Biochemist: A loop tyrosine, with a phenylalanine right beside it, marks this site on the gamma subunit of a bacterial NAD-dependent formate dehydrogenase.

The target sequence is: MVERGLYEEISKLKSKKNALIPILHIIQERQGYIPEYTVDLLSSELNLSKAEVWGVITFYSDFRLKPPGKHIIKVCRSEACLAMGGRKVQEHIKCILGIDFGQTTHDGIFTLEGVYCFGNCACAPSVMVDGKLYGRAFPERIDMIMENILKKR

The starting minibinder, 71 residues long, is: PKPVEDMSIDELEDVMGGLIQEQAEMQREVERLEEAGSDPERIRRLKRRMFRNNLIAYIHADYYLRKRAQQ

Predicted starting complex, target first:
């Protein structure tokens, strides 16, 4: 679907030094991910090669190439979280969901993402679920969070 | 240099764009050296810089997203 506001934003941002980055974020904020057809659009509108556009999309892990699940779980990967047991938290979540970072569960409910830092290092390990930040998110607390999400469906 | 938490959205975009360019240059050089079968020490140094570059990128992208959410 072509969105009129998208063309206006592209036109407004084209003159910026690194216009592709803010434009990709606008697309993802509006559509939840970066549709493949937009690579051709941005290549044409910004006079960039398709390889350059793909390079940006794949370099920054924040960009999604597929529609995300209904719920997005972000797990802190910072050194502070790793030191506080974040590795075990990461493995626990992967085990429960049956997916790795950047993937969505088969039923389309959960997408798992890794982020560097939530700014909540004093309460590490940290996870964020649908924008809500949880500190000291040890495996038992994660289980309760997941159970609550599933009950509210 | 300016702390990342004090950088504007435009400044963060400029850094993020520069990191992409630097990474692409290093990746091409690694590929050229590997194809030539030469200079394993330089390949190792480039890969260490690429690793650090990724960490810097993650930090800047985090702050960029935070500032975008505040707009």
């Amino acid at each position: 679907m072509v969105e009129r506001g998208l063309y206006e934003e592209i036109s407004k941002l084209k003159s910026k030094k690194n216009a592709l980055i803010p434009i990709l974020h606008i697309i993802q904020e509006r559509q939840g991910y970066i549709p493949e057809y937009t690579v051709d659009l941005l290549s044409s509108e910004l006079n960039l090669s398709k390889a350059e556009v793909w390079g940006v999309i794949t370099f920054y892990s924040d960009f999604r190439l597929k529609p995300p699940g209904k719920h997005i779980i972000k797990v802190c990967r910072s050194e502070a979280c790793l030191a506080m047991g974040g590795r075990k938290v990461q493995e626990h979540i992967k085990c429960i969901l049956g997916i790795d970072f950047g993937q969505t569960t088969h039923d389309g409910i959960f997408t798992l993402e890794g982020v560097y830092c939530f700014g909540n290092c004093a309460c590490a390990p940290s996870v964020m679920v649908d924008g809500k930040l949880y500190g000291r998110a040890f495996p038992e607390r994660i289980d309760m969070i997941m159970e609550n999400i599933l009950k509210k469906r | 240099p300016k702390p990342v938490e004090d950088m504007s959205i435009d400044e963060l975009e400029d850094v993020m764009g520069g990191l992409i360019q630097e990474q692409a240059e290093m990746q091409r050089e690694v590929e050229r050296l590997e194809e030539a079968g030469s200079d394993p020490e330089r390949i190792r140094r480039l890969k260490r810089r690429m690793f650090r570059n990724n960490l810097i990128a993650y930090i800047h992208a985090d702050y960029y997203l935070r500032k975008r959410a505040q707009q």

How do they meet?

Structural biologist: All structures and binding outcomes here are computed predictions, not measurements. Binder helix 1 lays Met16 and Ile20 on a hydrophobic patch around that tyrosine, target Tyr60. Helix 2 runs past target Tyr116 and His25, and salt bridges reach target Lys16 and Glu29. Each round is compared with the parent, the best design so far.

Biochemist: What do M16F and Y64N do?

Structural biologist: Predicted affinity falls sharply. In the parent, binder Met16 rests against target Ile21 and Tyr60, and binder Tyr64 against target Ile21 and His25. The variant has no reliable pose, so I can only infer that a rigid ring and a short amide fit this shared patch poorly.

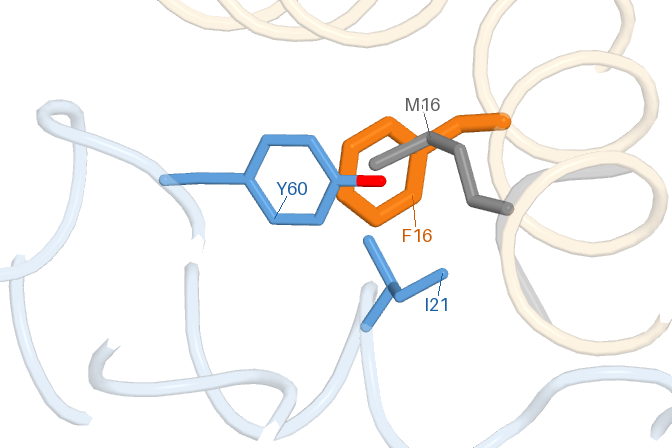
M16F beside target Ile21 and Tyr60, with the old side chain gray, the new one orange and target residues blue. Throughout, dashed lines are the polar contacts of just the one model drawn; the discussion ignores those that don't recur across predictions.

Biochemist: And M16L, I20F and Y64S?

Structural biologist: That variant is inferior by the score. Besides the same two positions, it alters binder Ile20, which sits against target Val56, Phe59 and Tyr60. Its placement is uncertain, and no single mutation can take the blame.

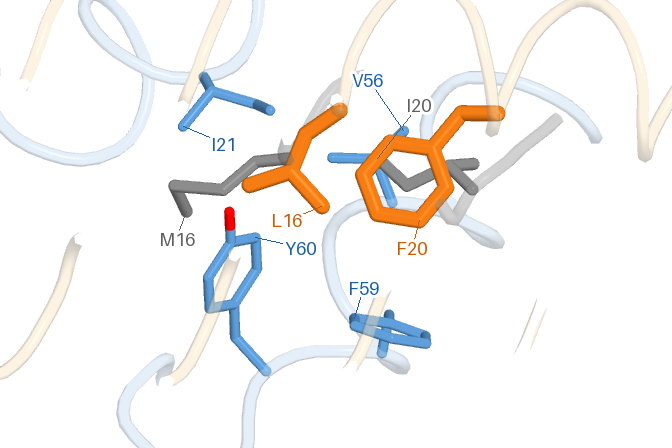
I20F and M16L near target Ile21, Val56, Phe59 and Tyr60.

Biochemist: What about D14V, L19Y and Y64E?

Structural biologist: Predicted affinity falls a long way, with no dependable pose. Valine cannot reproduce the side-chain hydrogen bond from binder Asp14 to target Asn18, tyrosine adds bulk by target Phe59, and glutamate brings charge toward target Ile21. Any of these could hurt.

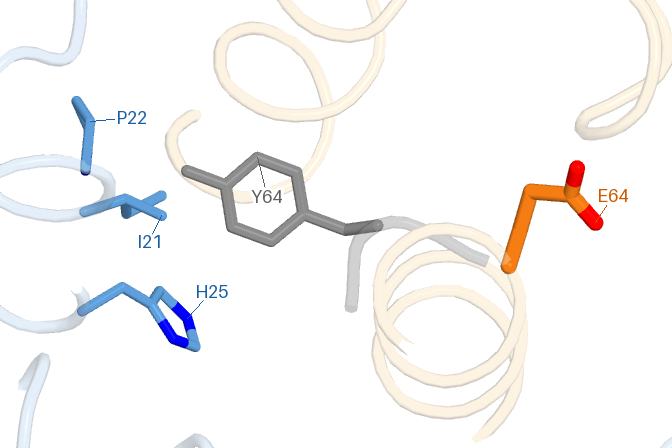
Y64E, laid onto the parent's pose, with target Ile21, Pro22 and His25.

Biochemist: How do Q23N, Y58D and D62E fare?

Structural biologist: By the score, they are inferior. Binder Gln23 leans on target Phe59 and binder Tyr58 on target Tyr116, while binder Asp62 has no steady partner. Shortening the first two may cost packing, though the new contacts are unresolved.

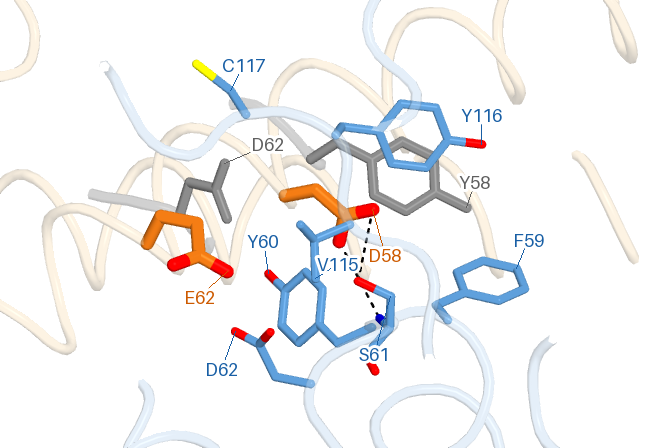
Y58D and D62E among target Phe59, Asp62 and Tyr116.

Biochemist: And M16L with N54I?

Structural biologist: Predicted affinity falls steeply. Binder Asn54 only grazes target Phe59, whereas binder Met16 is well engaged. Branched leucine may fit less well than flexible methionine, but there is no trustworthy pose, and the isoleucine may contribute too.

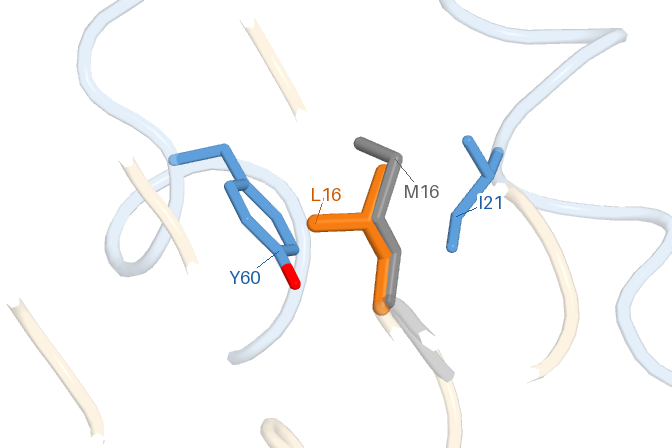
M16L, laid onto the parent's pose, beside target Ile21 and Tyr60.

Biochemist: What happens with D62Q and L65K?

Structural biologist: Predicted affinity rises, and both carry forward. Binder Lys65 keeps leucine's packing against target His25 and Asp62 and adds a salt bridge to that aspartate, despite target Lys74 nearby. The binder's own Asp62 becomes a neutral glutamine brushing the same target acid. Better charge matching probably explains the pair's gain.

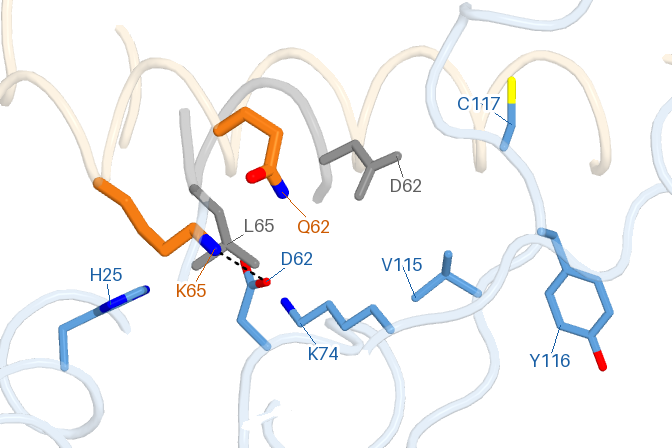
L65K and D62Q with target His25, Asp62 and Lys74.

Biochemist: And M16F with N54Y?

Structural biologist: The pair is far inferior by the score. Large rings replace binder Met16, by target Ile21 and Tyr60, and binder Asn54, by target Phe59. Crowding is plausible, but the variant cannot be placed reliably.

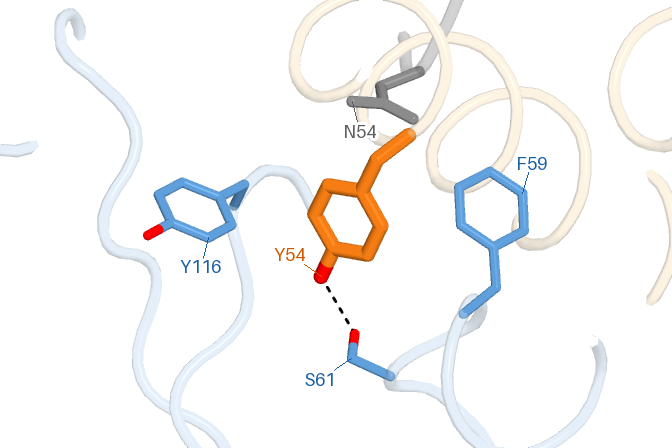
N54Y near target Phe59, Ser61 and Tyr116.

Biochemist: What comes of Q23F, N54E and L55R?

Structural biologist: This variant is superior by the score and becomes the parent. Binder Phe23 meets target Phe59 as glutamine did, now with an aromatic ring, while binder Leu19 loses its packing there. Binder Glu54 and Arg55 only brush target Phe59 and Tyr116, respectively. The aromatic pairing is an attractive explanation, but this round does not isolate it.

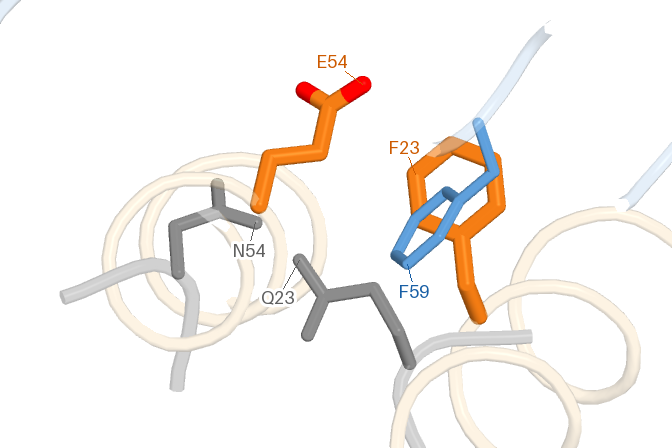
Q23F and N54E beside target Phe59.

Biochemist: How about E13R, R55K and Y58D?

Structural biologist: Predicted affinity falls heavily. Binder Arg13 turns a salt bridge with target Lys16 into a meeting of positive charges. Binder Asp58 gives up tyrosine's packing on target Val115 and Cys117 and sits near target Asp62. Its new backbone hydrogen bonds, and a bridge from binder Lys55 to target Glu79, apparently cannot compensate.

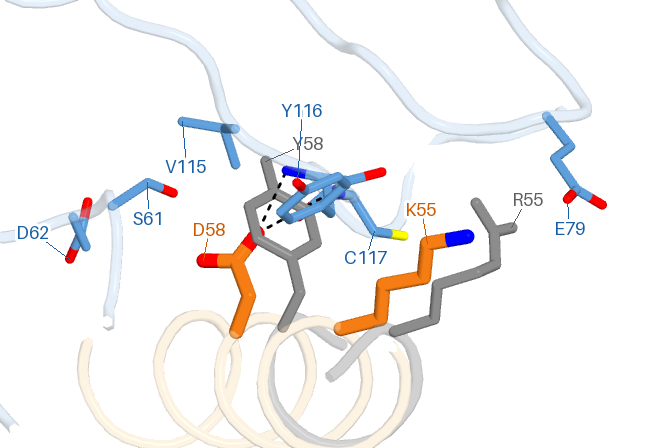
Y58D and R55K with target Asp62, Glu79, Tyr116 and Cys117.

Biochemist: And Y58V, Y64M and K65N?

Structural biologist: They are far inferior by the score. The binder adopts a different pose: its residue 58 leaves target Val115, Tyr116 and Cys117 for Tyr60 and Asp62, while its Met64 and Asn65 land by target Pro22. Losing two rings and the bridge to target Asp62 probably unseats helix 2.

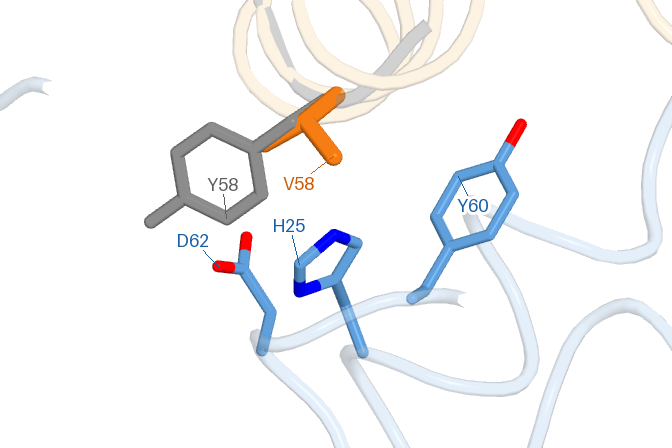
Y58V, with the parent laid onto the new pose, near target His25, Tyr60 and Asp62.

Biochemist: What does K65R do alone?

Structural biologist: Predicted affinity holds about level, so lysine stays. Arginine keeps the salt bridge to target Asp62 but no longer rests on target His25, suggesting that positive charge matters more here than exact shape.

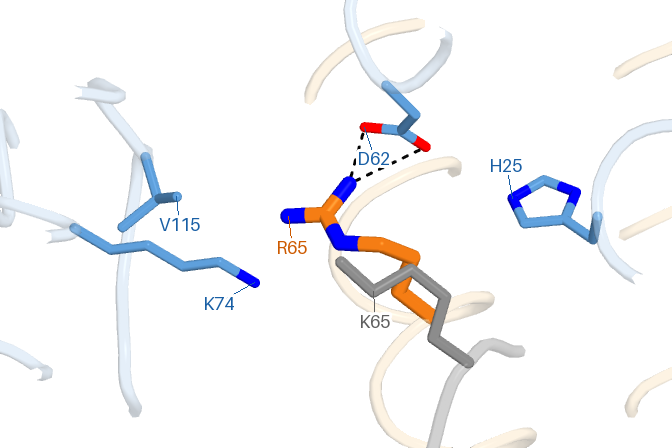
K65R with target His25, Asp62 and Lys74.

Biochemist: And E13Y, I20F and E54Y?

Structural biologist: There is a large fall in predicted affinity. Binder Tyr13 cannot keep glutamate's salt bridge to target Lys16, and the other two rings add bulk near target Phe59. With no credible pose, the cause stays open.

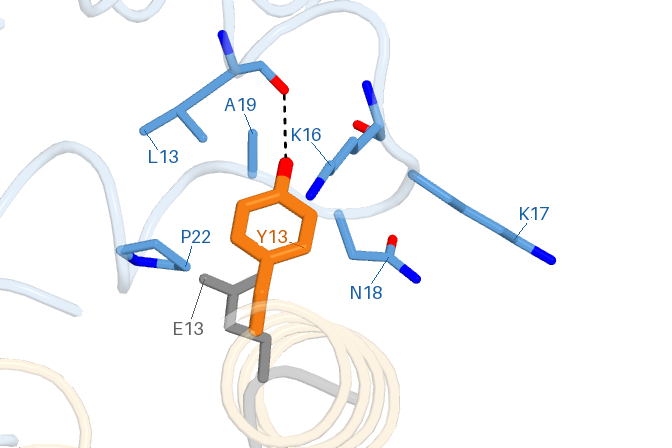
E13Y near target Leu13, Lys16, Asn18 and Pro22.

Biochemist: What about E13N, M16I and Y58K?

Structural biologist: By the score, the result is much inferior. Binder Asn13 trades its salt bridge for hydrogen bonds to the target backbone at Lys17 and Asn18. Binder Ile16 keeps methionine's packing partners but loses the backbone hydrogen bond with target Tyr60. Binder Lys58 abandons the target's Tyr116 region, and binder Lys65 loses its bridge, so the damage looks widespread.

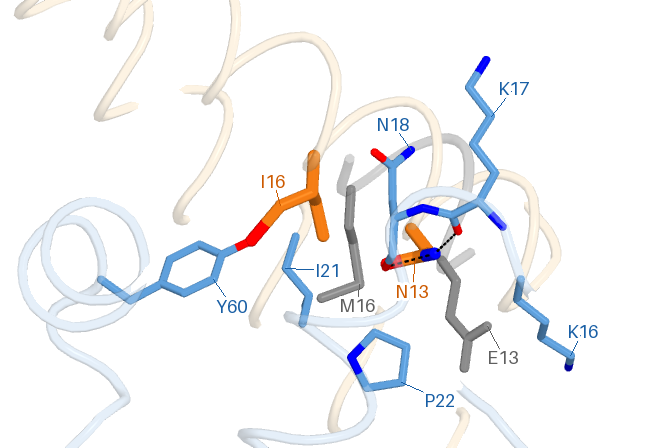
E13N and M16I with target Lys16, Asn18, Ile21 and Tyr60.

Biochemist: And M16Q with L19A?

Structural biologist: Predicted affinity falls greatly. Binder Gln16 still touches target Ile21 and hydrogen-bonds to target Tyr60, while binder Ala19 loses leucine's faint contacts. Binder Tyr64, Lys65 and Arg68 each shed some packing. A polar amide may suit this greasy patch poorly, although the alanine could matter too.

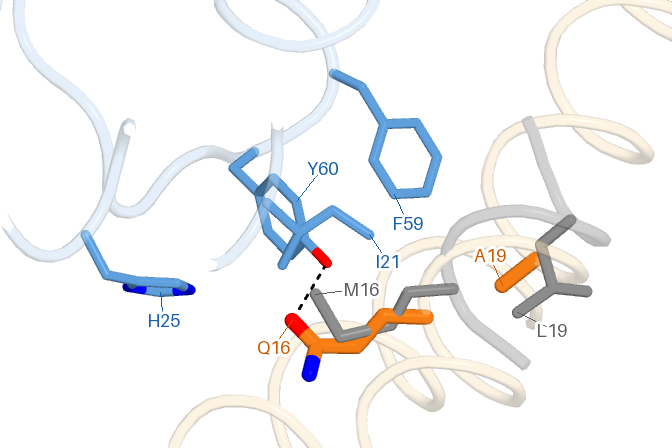
M16Q and L19A near target Ile21, Phe59 and Tyr60.

Biochemist: What does I20Y do alone?

Structural biologist: Predicted affinity rises, giving a new parent. Binder Tyr20 keeps target Val56 but exchanges target Phe59 and Tyr60 for Asn18, Leu20 and Ile21. The pose shifts: binder Asp14 takes over from Asp10 in bridging to target Lys16, and binder Met16 leaves target Tyr60. The longer side chain seems to exploit an adjacent surface. Phenylalanine here appears only alongside other mutations, so those losses do not prove that the hydroxyl is needed.

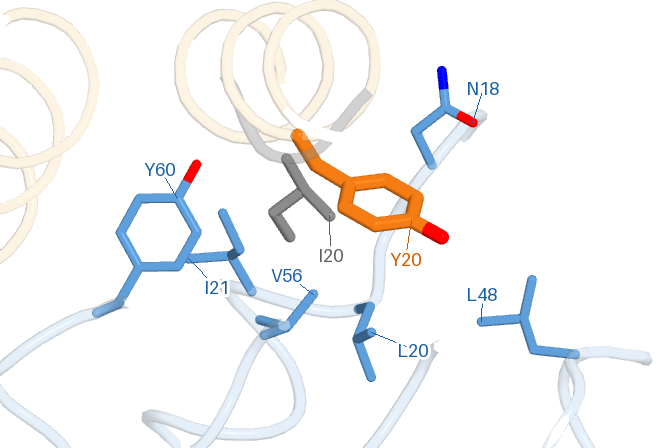
I20Y, with the parent laid onto the new pose, among target Asn18, Leu20, Ile21 and Val56.

Biochemist: And F23H?

Structural biologist: It roughly ties by the score, so phenylalanine remains. Binder Phe23 covers target Gly55, Val56, Phe59 and Tyr60, whereas histidine retains only Phe59. The pose shifts and binder Met16 regains target Tyr60, perhaps offsetting that loss.

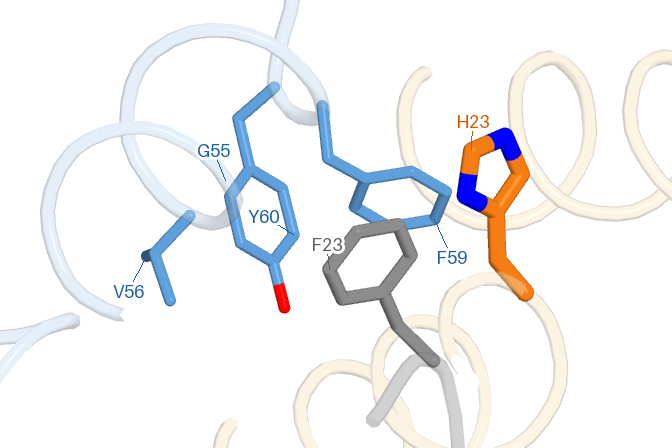
F23H beside target Gly55, Val56, Phe59 and Tyr60.

Biochemist: How does D10V fare?

Structural biologist: Predicted affinity is essentially unchanged, and the parent stands. Binder Asp10 only skims target Lys16 in this parent, as does valine, so there seems little to lose.

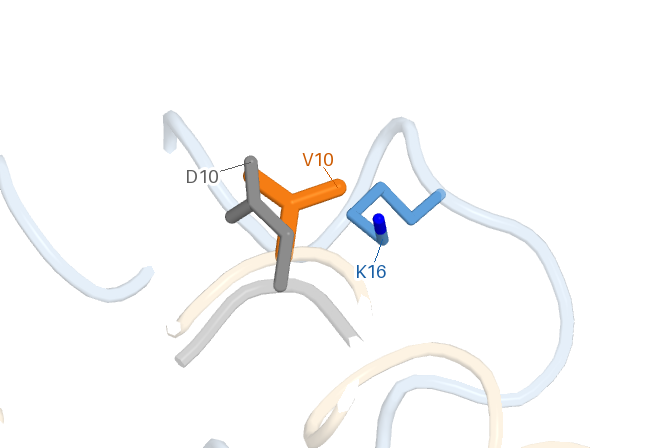
D10V beside target Lys16.

Biochemist: And F51R with Y58F?

Structural biologist: The pair is superior by the score, and both are kept. Binder Arg51 swaps a glancing contact with target Phe59 for packing against target Tyr116, which binder Arg55 relinquishes. Binder Phe58 keeps target Asp62 and Val115, leaves Cys117, and gains Lys74, Phe118 and Met128. Dropping the hydroxyl may let the ring settle among nonpolar side chains, but either mutation could supply the gain.

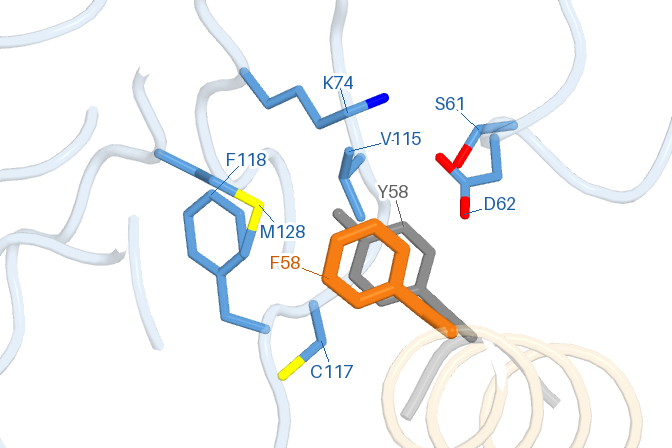
Y58F among target Asp62, Lys74, Val115, Phe118 and Met128.

Biochemist: Which design ranks highest overall?

Structural biologist: The one carrying I20Y, Q23F, F51R, N54E, L55R, Y58F, D62Q and L65K. Its predicted affinity is far above the start's, and its interface is modelled with confidence.

Its sequence is: PKPVEDMSIDELEDVMGGLYQEFAEMQREVERLEEAGSDPERIRRLKRRMRRNERIAFIHAQYYKRKRAQQ

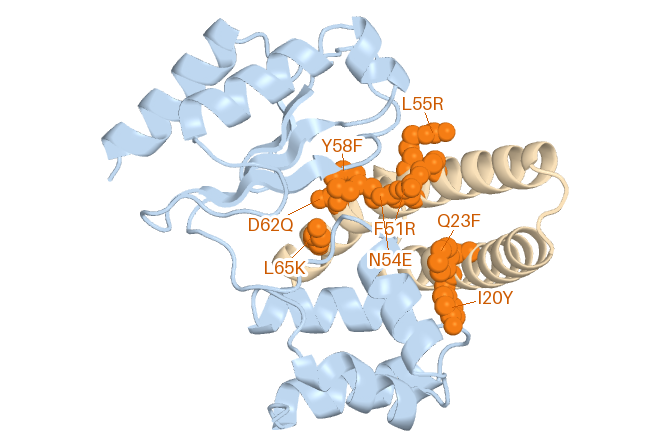
The whole final complex, with the target pale blue, the binder pale orange and side chains that differ from the start as orange spheres.

Biochemist: So what does this target want from a binder?

Structural biologist: The predictions favor aromatic packing from both helices: binder Tyr20 against target Leu20, Ile21 and Val56, a ring at binder position 23 against target Phe59, and binder Phe58 against target Val115, Phe118 and Met128. Between these, binder Glu54 hydrogen-bonds to target Ser61 and binder Arg51 lies on target Tyr116. They also favor complementary charges, with acids at binder positions 13 and 14 near target Lys16, and lysine or arginine at binder position 65 facing target Asp62. Binder position 10 tolerates valine.

Binder Met16 and Tyr64 look worth keeping, since every variant replacing either ranks lower, though always with other mutations present. With the same caveat, the predictions disfavor a positive charge facing target Lys16 and a small or charged side chain at binder position 58.